Scientist: The target is a thioesterase from Alphaproteobacteria. Where is the binder meant to sit?

Colleague: It is modelled against strands carrying both charged and hydrophobic side chains, and against nearby loops. All structures and effects here come from computation, not experiment.

Scientist: The target's sequence is: MTQNFFEEVQAVRFQHCDPAGIVFYPRYYEMLNLTVERFFERQLGFSFNKLHKQLNVTVPTVRIETDFLDASYLEDRLQFQMTLDRIGKSSLGFQIVCMCEDKLRLRALITLVCIDFDKKKATPWPDVLRTKIDTILAGDAGDHSMPRPDPKIIDDY

The starting binder, a nanobody, is: QLQLVESGGGLVQPGGSLRLSCEASGFYFSVNNMGWYRQAPGKQRELVAYISFLGSTKYADSVKGRFTISRDNAKNTVYLQMNSLRPEDTAIYYCAKVFGEDPDDEPSYWGKGTPVTVSS

In silico complex, binder last:
């Protein structure tokens, strides 16, 4: 049994590739960001434009750790699978794996911060987002969860 | 739902050995970092050993050379081989799912724990 995930399928096009037809690594970051944008839009109901205009926040990436594990090729259909790990006061941590035909191509760990658009400072997640994210995380938790220690610096965001 | 089930704890004399196991389910085990933590009575939970999804390991100074963490992705299982056990190793040992490369960050998920007692 696997954890629930959000999936965004993206086909490799000529624009993503070097001359040998292999995905050039910065293009993965564009594909990762599109996956995050779609998660907010489809799963949370807030496109990046709506985050700005309706909630007065943005969600910049503050850390990304990436392992590039195998090459991807022109016309591959890449499955970007996002699973949430943790939420802080102003932060969200999650994993995205890139699969193609059940083979792992890339694994990324990403932390976003919720920033007040006008003040340019970290702000607590708006309740409408916090509630939806908490629901997703609670659905992942098992019966054998233990109380967590006090959060580290991530939750201060 | 995500589960981590530890086993293999018990009572052992000083200098003895135990092997702990943690069977994982409900998540994509082979792409996740794992760790063993322990909590002695009246103490805070502390890192014992960490293993990345690629097999890179880290150990607490107090256990280096005596404990070995390993994983078997085919069985969704992480192990802790504990040799040359000392009374100060007495604790409840917890398997954990660890987010990043820094095992000092709070783990996202924990098992129920398995008690280990090292006593004459």
């Amino acid at each position: 049994m696997t954890q629930n995930f959000f999936e965004e399928v993206q086909a490799v096009r000529f624009q993503h590739c070097d001359p040998a037809g292999i995905v050039f690594y910065p293009r993965y970051y564009e594909m990762l960001n599109l996956t995050v944008e779609r998660f907010f839009e489809r799963q949370l109901g807030f496109s990046f434009n709506k985050l700005h205009k309706q909630l007065n926040v943005t969600v910049p990436t503050v850390r990304i750790e990436t392992d590039f594990l195998d090459a991807s090729y022109l016309e591959d259909r890449l499955q970007f699978q996002m699973t949430l790990d943790r939420i802080g006061k102003s932060s969200l941590g999650f994993q995205i794996v890139c699969m193609c035909e059940d083979k792992l191509r890339l694994r990324a760990l990403i932390t976003l911060v919720c920033i007040d658009f006008d003040k340019k400072k970290a702000t607590p997640w708006p309740d409408v987002l916090r509630t939806k994210i908490d629901t997703i995380l609670a659905g992942d938790a098992g019966d054998h969860s233990m109380p967590r220690p006090d959060p580290k610096i991530i939750d201060d965001y | 739902q995500l589960q981590l089930v530890e086993s293999g704890g018990g009572l052992v004399q000083p200098g003895g050995s135990l092997r702990l196991s943690c069977e994982a389910s409900g998540f994509y085990f082979s792409v996740n970092n794992m760790g063993w933590y322990r909590q002695a009575p009246g103490k805070q939970r502390e890192l014992v050993a960490y293993i990345s999804f690629l097999g890179s390991t880290k150990y607490a100074d107090s256990v280096k050379g005596r404990f070995t963490i390993s994983r078997d992705n085919a069985k969704n299982t992480v192990y802790l081989q504990m040799n040359s056990l000392r009374p100060e190793d007495t604790a409840i040992y917890y398997c954990a799912k660890v987010f990043g490369e820094d095992p000092d960050d709070e783990p996202s998920y924990w098992g129920k724990g398995t008690p280990v007692t090292v006593s004459s």

Numbering runs sequentially along each chain, without an antibody scheme. With this design as the reference, does the binder mutation S108N improve binding?

Colleague: No, predicted binding is far worse. Ser108 in CDR3 hydrogen-bonds to target Asp85. Asparagine is also polar, but this candidate can't be placed reliably, so the cause is unclear.

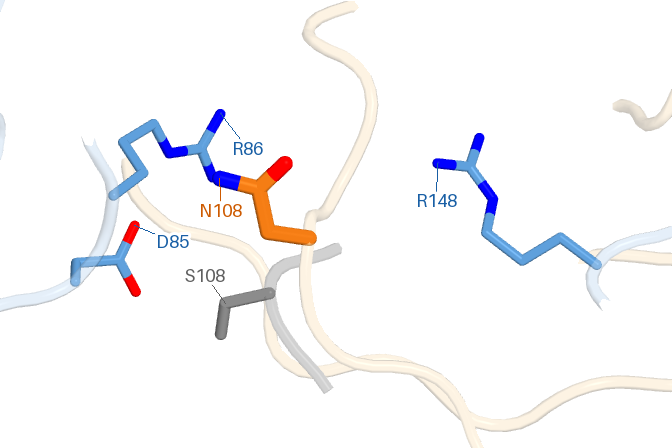
S108N near target Asp85 and Arg86, with the old side chain gray, the new one orange and target residues blue. These views use one predicted model apiece and draw its polar contacts as dashes; the text goes by what most predictions agree on, which may be fewer bonds.

Scientist: What happens to binding with P107N?

Colleague: It is predicted to fall sharply. Pro107 in CDR3 only grazes target Arg86, and the candidate has no dependable pose. Proline's rigidity may help shape the loop.

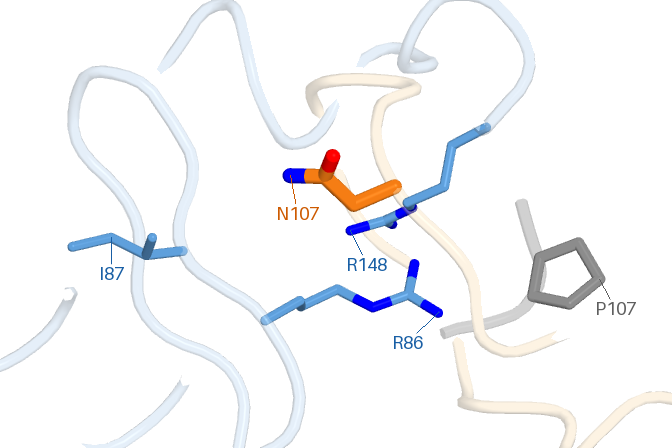
P107N, overlaid on the reference pose, near target Arg86, Ile87 and Arg148.

Scientist: Any binding penalty from D105Q?

Colleague: None predicted, and no bonus either. Asp105 in CDR3 brushes target Arg86 and Lys152. Glutamine hydrogen-bonds to that arginine, and binder Glu101 gains a backbone hydrogen bond to target Glu65, without evident benefit. The reference stays.

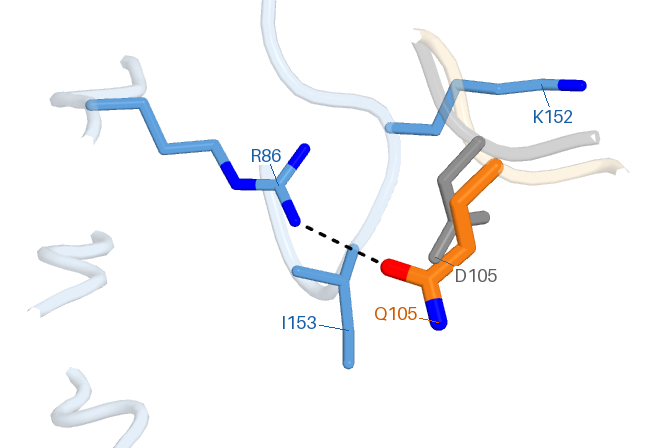
D105Q beside target Arg86, Lys152 and Ile153.

Scientist: Would V31I hurt the binder's grip?

Colleague: Yes, the predicted grip is much weaker. Val31 in CDR1 rests against target Val97 and Leu104, with a backbone hydrogen bond to target Arg107. Isoleucine leaves the placement uncertain; perhaps its extra carbon doesn't fit.

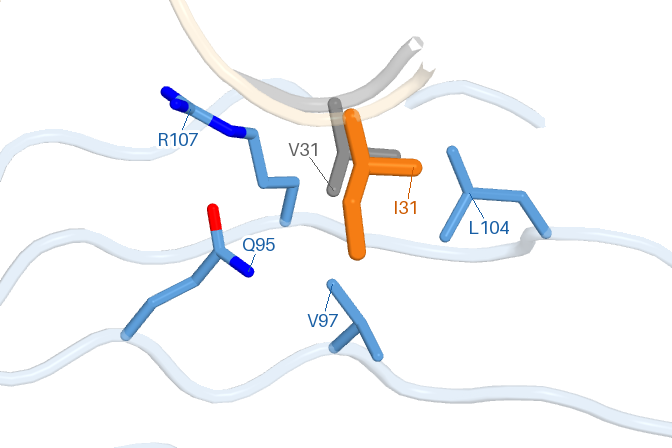
V31I among target Val97, Leu104 and Arg107.

Scientist: Does N33D+P107N bind better?

Colleague: No, it is expected to bind far worse, with no trustworthy pose. Asn33 in CDR1 hardly reaches target Arg107, and binder Pro107 skims target Arg86. P107N is already damaging alone, so this says little about N33D.

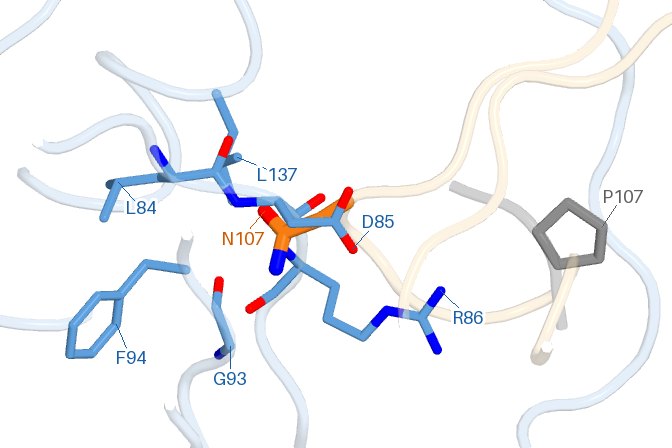
P107N from this pair, overlaid on the reference pose, near target Asp85 and Arg86.

Scientist: What does F99M do to binding?

Colleague: Computed binding drops steeply. Phe99 in CDR3 nestles against target Asp85, Arg86, Gly93, Phe94 and Leu109. The candidate's pose is uncertain, but flexible methionine may be a poor substitute for a flat ring.

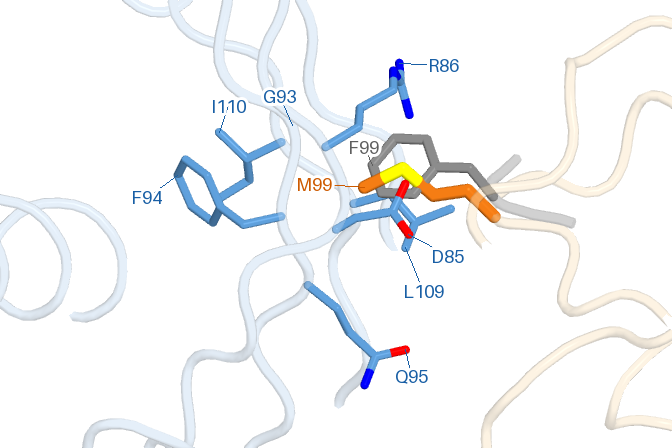
F99M among target Gly93, Phe94 and Leu109.

Scientist: Is there a penalty for V31Y+E101D?

Colleague: Yes, a large predicted one. Binder Val31 lies against target Val97 and Leu104, while Glu101 in CDR3 only brushes target Glu65. Tyrosine might crowd the site, but with paired mutations and no reliable pose, neither can be blamed.

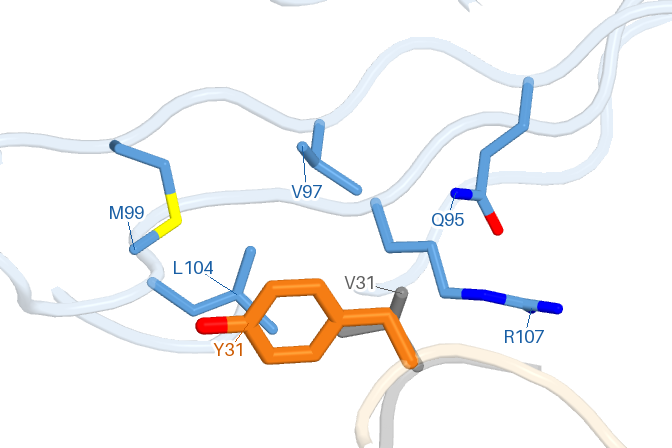
V31Y near target Val97, Met99 and Leu104.

Scientist: Would E101R+D105P weaken the grip?

Colleague: No, it is predicted to improve it, and this becomes the reference. Binder Arg101 makes a backbone hydrogen bond to target Glu65 and a salt bridge with target Asp67. Binder Pro105 has no lasting contact, while neighbouring Glu106 trades its backbone hydrogen bond to target Arg86 for a salt bridge. Arginine plausibly suits the acidic patch better than glutamate, and proline may stiffen CDR3, but their contributions can't be separated.

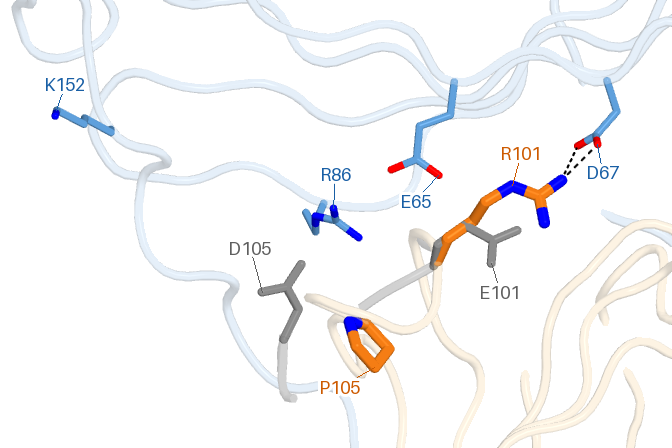
E101R+D105P with target Glu65, Asp67, Arg86 and Lys152.

Scientist: Does adding Y28T help binding?

Colleague: Yes, predicted binding goes up, making this the reference. Tyr28 in CDR1 lightly touches target Thr2 and Met99; threonine keeps no stable contact. Binder Trp110 loses a backbone hydrogen bond to target His144, and binder Arg101 approaches the similarly charged target Arg107. These changes don't explain the gain.

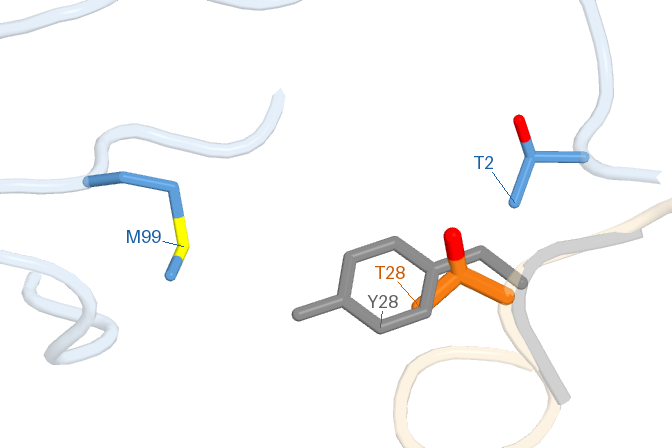
Y28T near target Thr2 and Met99.

Scientist: What happens if P107N goes into this reference?

Colleague: Modelled binding decreases. Binder Asn107 makes a backbone hydrogen bond to target Arg86, where proline has no persistent contact. However, binder Leu2 loses its packing and backbone pairing with target Asp140, and binder Asn33 loses its hydrogen bond to target Arg107. Those distant losses may outweigh the local gain.

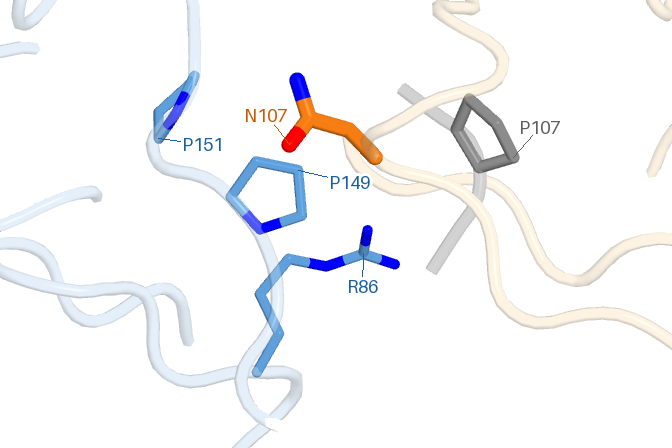
P107N near target Arg86 and Pro149, with the reference binder overlaid on the new pose.

Scientist: Any penalty from S108N in this background?

Colleague: Yes, a heavy one is predicted. Like serine, binder Asn108 hydrogen-bonds to target Asp85, and it also reaches that residue's backbone. Binder Arg101 switches its salt bridge from target Asp67 to Glu65 and moves away from target Arg107. Nothing here clearly accounts for such a loss.

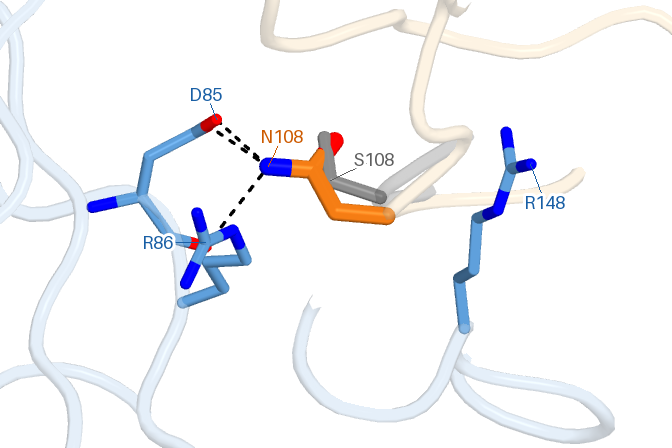
S108N beside target Asp85, Arg86 and Arg148.

Scientist: Would F99Y+R101K loosen the binder's hold?

Colleague: Yes, greatly, according to the prediction. Binder Tyr99 keeps the ring's packing and adds a hydrogen bond to the backbone of target Ile110. Binder Lys101 leans on target Glu65 without arginine's bridge to Asp67. Binder Leu2 and Asn33 also lose contacts. Either mutation could be responsible.

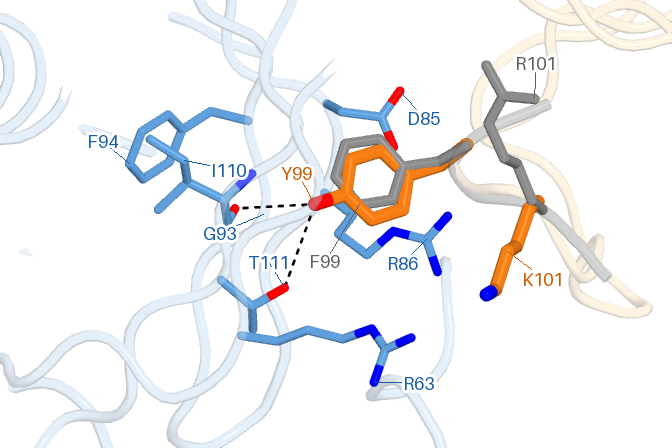
F99Y+R101K with target Arg63, Asp85, Phe94 and Ile110.

Scientist: Does N33D+S108Q improve binding?

Colleague: No, predicted binding stays about the same, so the reference stands. Binder Asp33 turns a hydrogen bond with target Arg107 into a salt bridge, while binder Gln108 gives up serine's bond to target Asp85 and rests against Arg86. A gain and a loss may be cancelling.

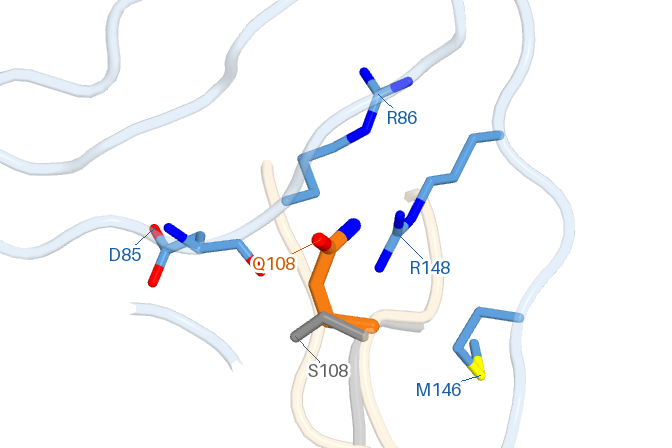
S108Q near target Asp85, Arg86 and Met146.

Scientist: What happens with N33D alone?

Colleague: Predicted binding increases, and this becomes the reference. The salt bridge again replaces the hydrogen bond to target Arg107, whose positive charge probably favors aspartate. Backbone hydrogen bonds appear from binder Val31 to target Gln95 and from binder Asp102 to target Arg63 and Glu65. Binder Arg101 leaves both target Asp67 and Arg107, and binder Leu2 stops packing against target Asp140. The comparison suggests that S108Q offsets this benefit.

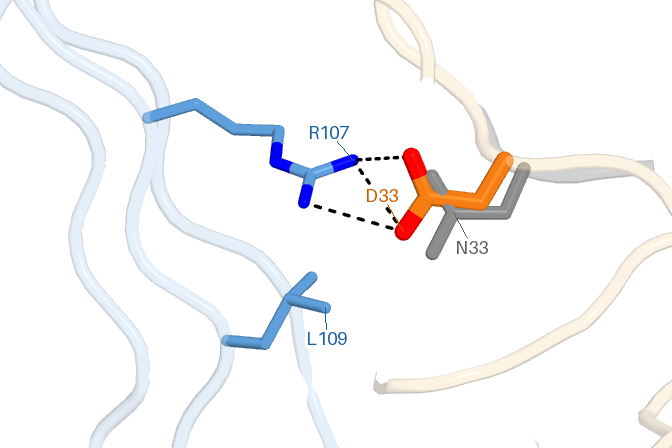
N33D beside target Arg107 and Leu109.

Scientist: Does F99V carry a penalty?

Colleague: Yes, the computed penalty is large. Binder Val99 touches target Asp85 and Arg86 but loses Gly93, Phe94 and Leu109, and binder Ser108 loses its bond to Asp85. Valine is hydrophobic but seems too short to fill the space.

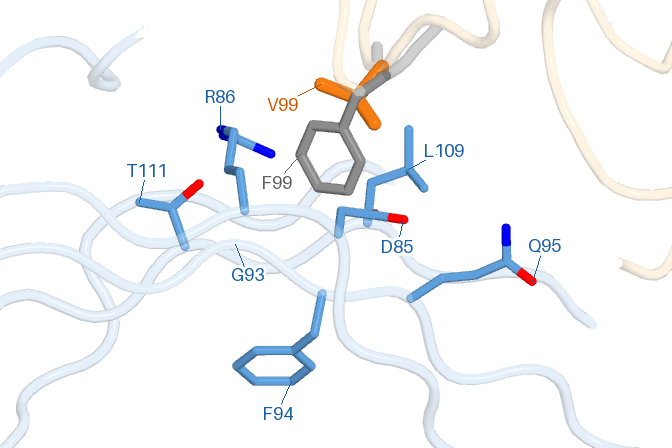
F99V among target Asp85, Arg86, Phe94 and Leu109.

Scientist: Would F99N hurt the grip?

Colleague: Yes, it is expected to weaken it severely. Binder Asn99 hydrogen-bonds to target Asp85 but loses the ring's packing. Binder Asp102 loses its backbone bonds, and binder Asp104 takes over from Glu106 in bridging to target Arg86. A small polar group apparently can't replace that broad nonpolar surface.

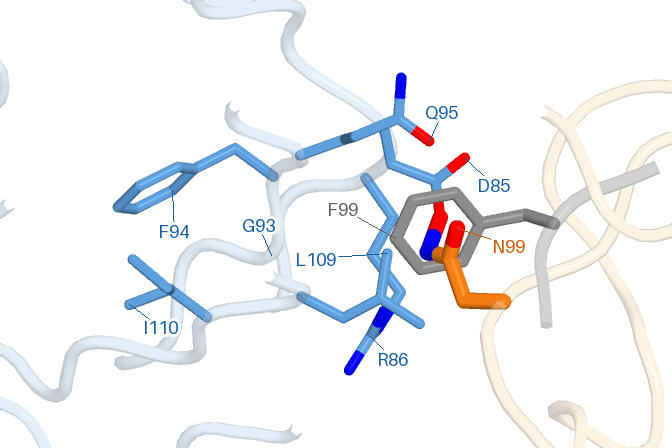
F99N among target Asp85, Gly93, Phe94 and Leu109.

Scientist: Which design comes out best overall?

Colleague: The one carrying Y28T+N33D+E101R+D105P, predicted to bind far better than the start, with a confidently modelled interface. Its sequence is: QLQLVESGGGLVQPGGSLRLSCEASGFTFSVNDMGWYRQAPGKQRELVAYISFLGSTKYADSVKGRFTISRDNAKNTVYLQMNSLRPEDTAIYYCAKVFGRDPDPEPSYWGKGTPVTVSS

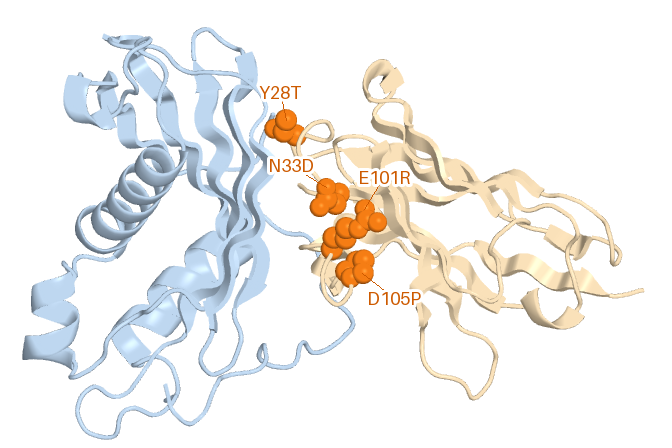
The final complex, with the target pale blue, the binder pale orange and side chains that differ from the start as orange spheres.

Scientist: So what does this target want from a binder?

Colleague: The predictions favor hydrophobic packing supported by complementary charges. Binder Phe99 covers target Gly93, Phe94 and Leu109, the compact binder Val31 meets target Val97, and Phe53 and Leu54 in CDR2 lie against target Asp67 and Leu69.

Target Arg107 and Arg86 take acidic partners, binder Asp33 and Glu106, while target Asp85 pairs with binder Lys97 and the hydroxyl of Ser108. Binder Arg101 and Asp102 make backbone hydrogen bonds around target Glu65. In the binder, Arg101 and Pro105 are supported only as a pair, and Thr28 is favored for unclear reasons.

The predictions argue against replacing binder Phe99, enlarging Val31, or putting asparagine in place of Pro107 or Ser108. An added hydrogen bond alone doesn't ensure better predicted binding, especially when packing is lost.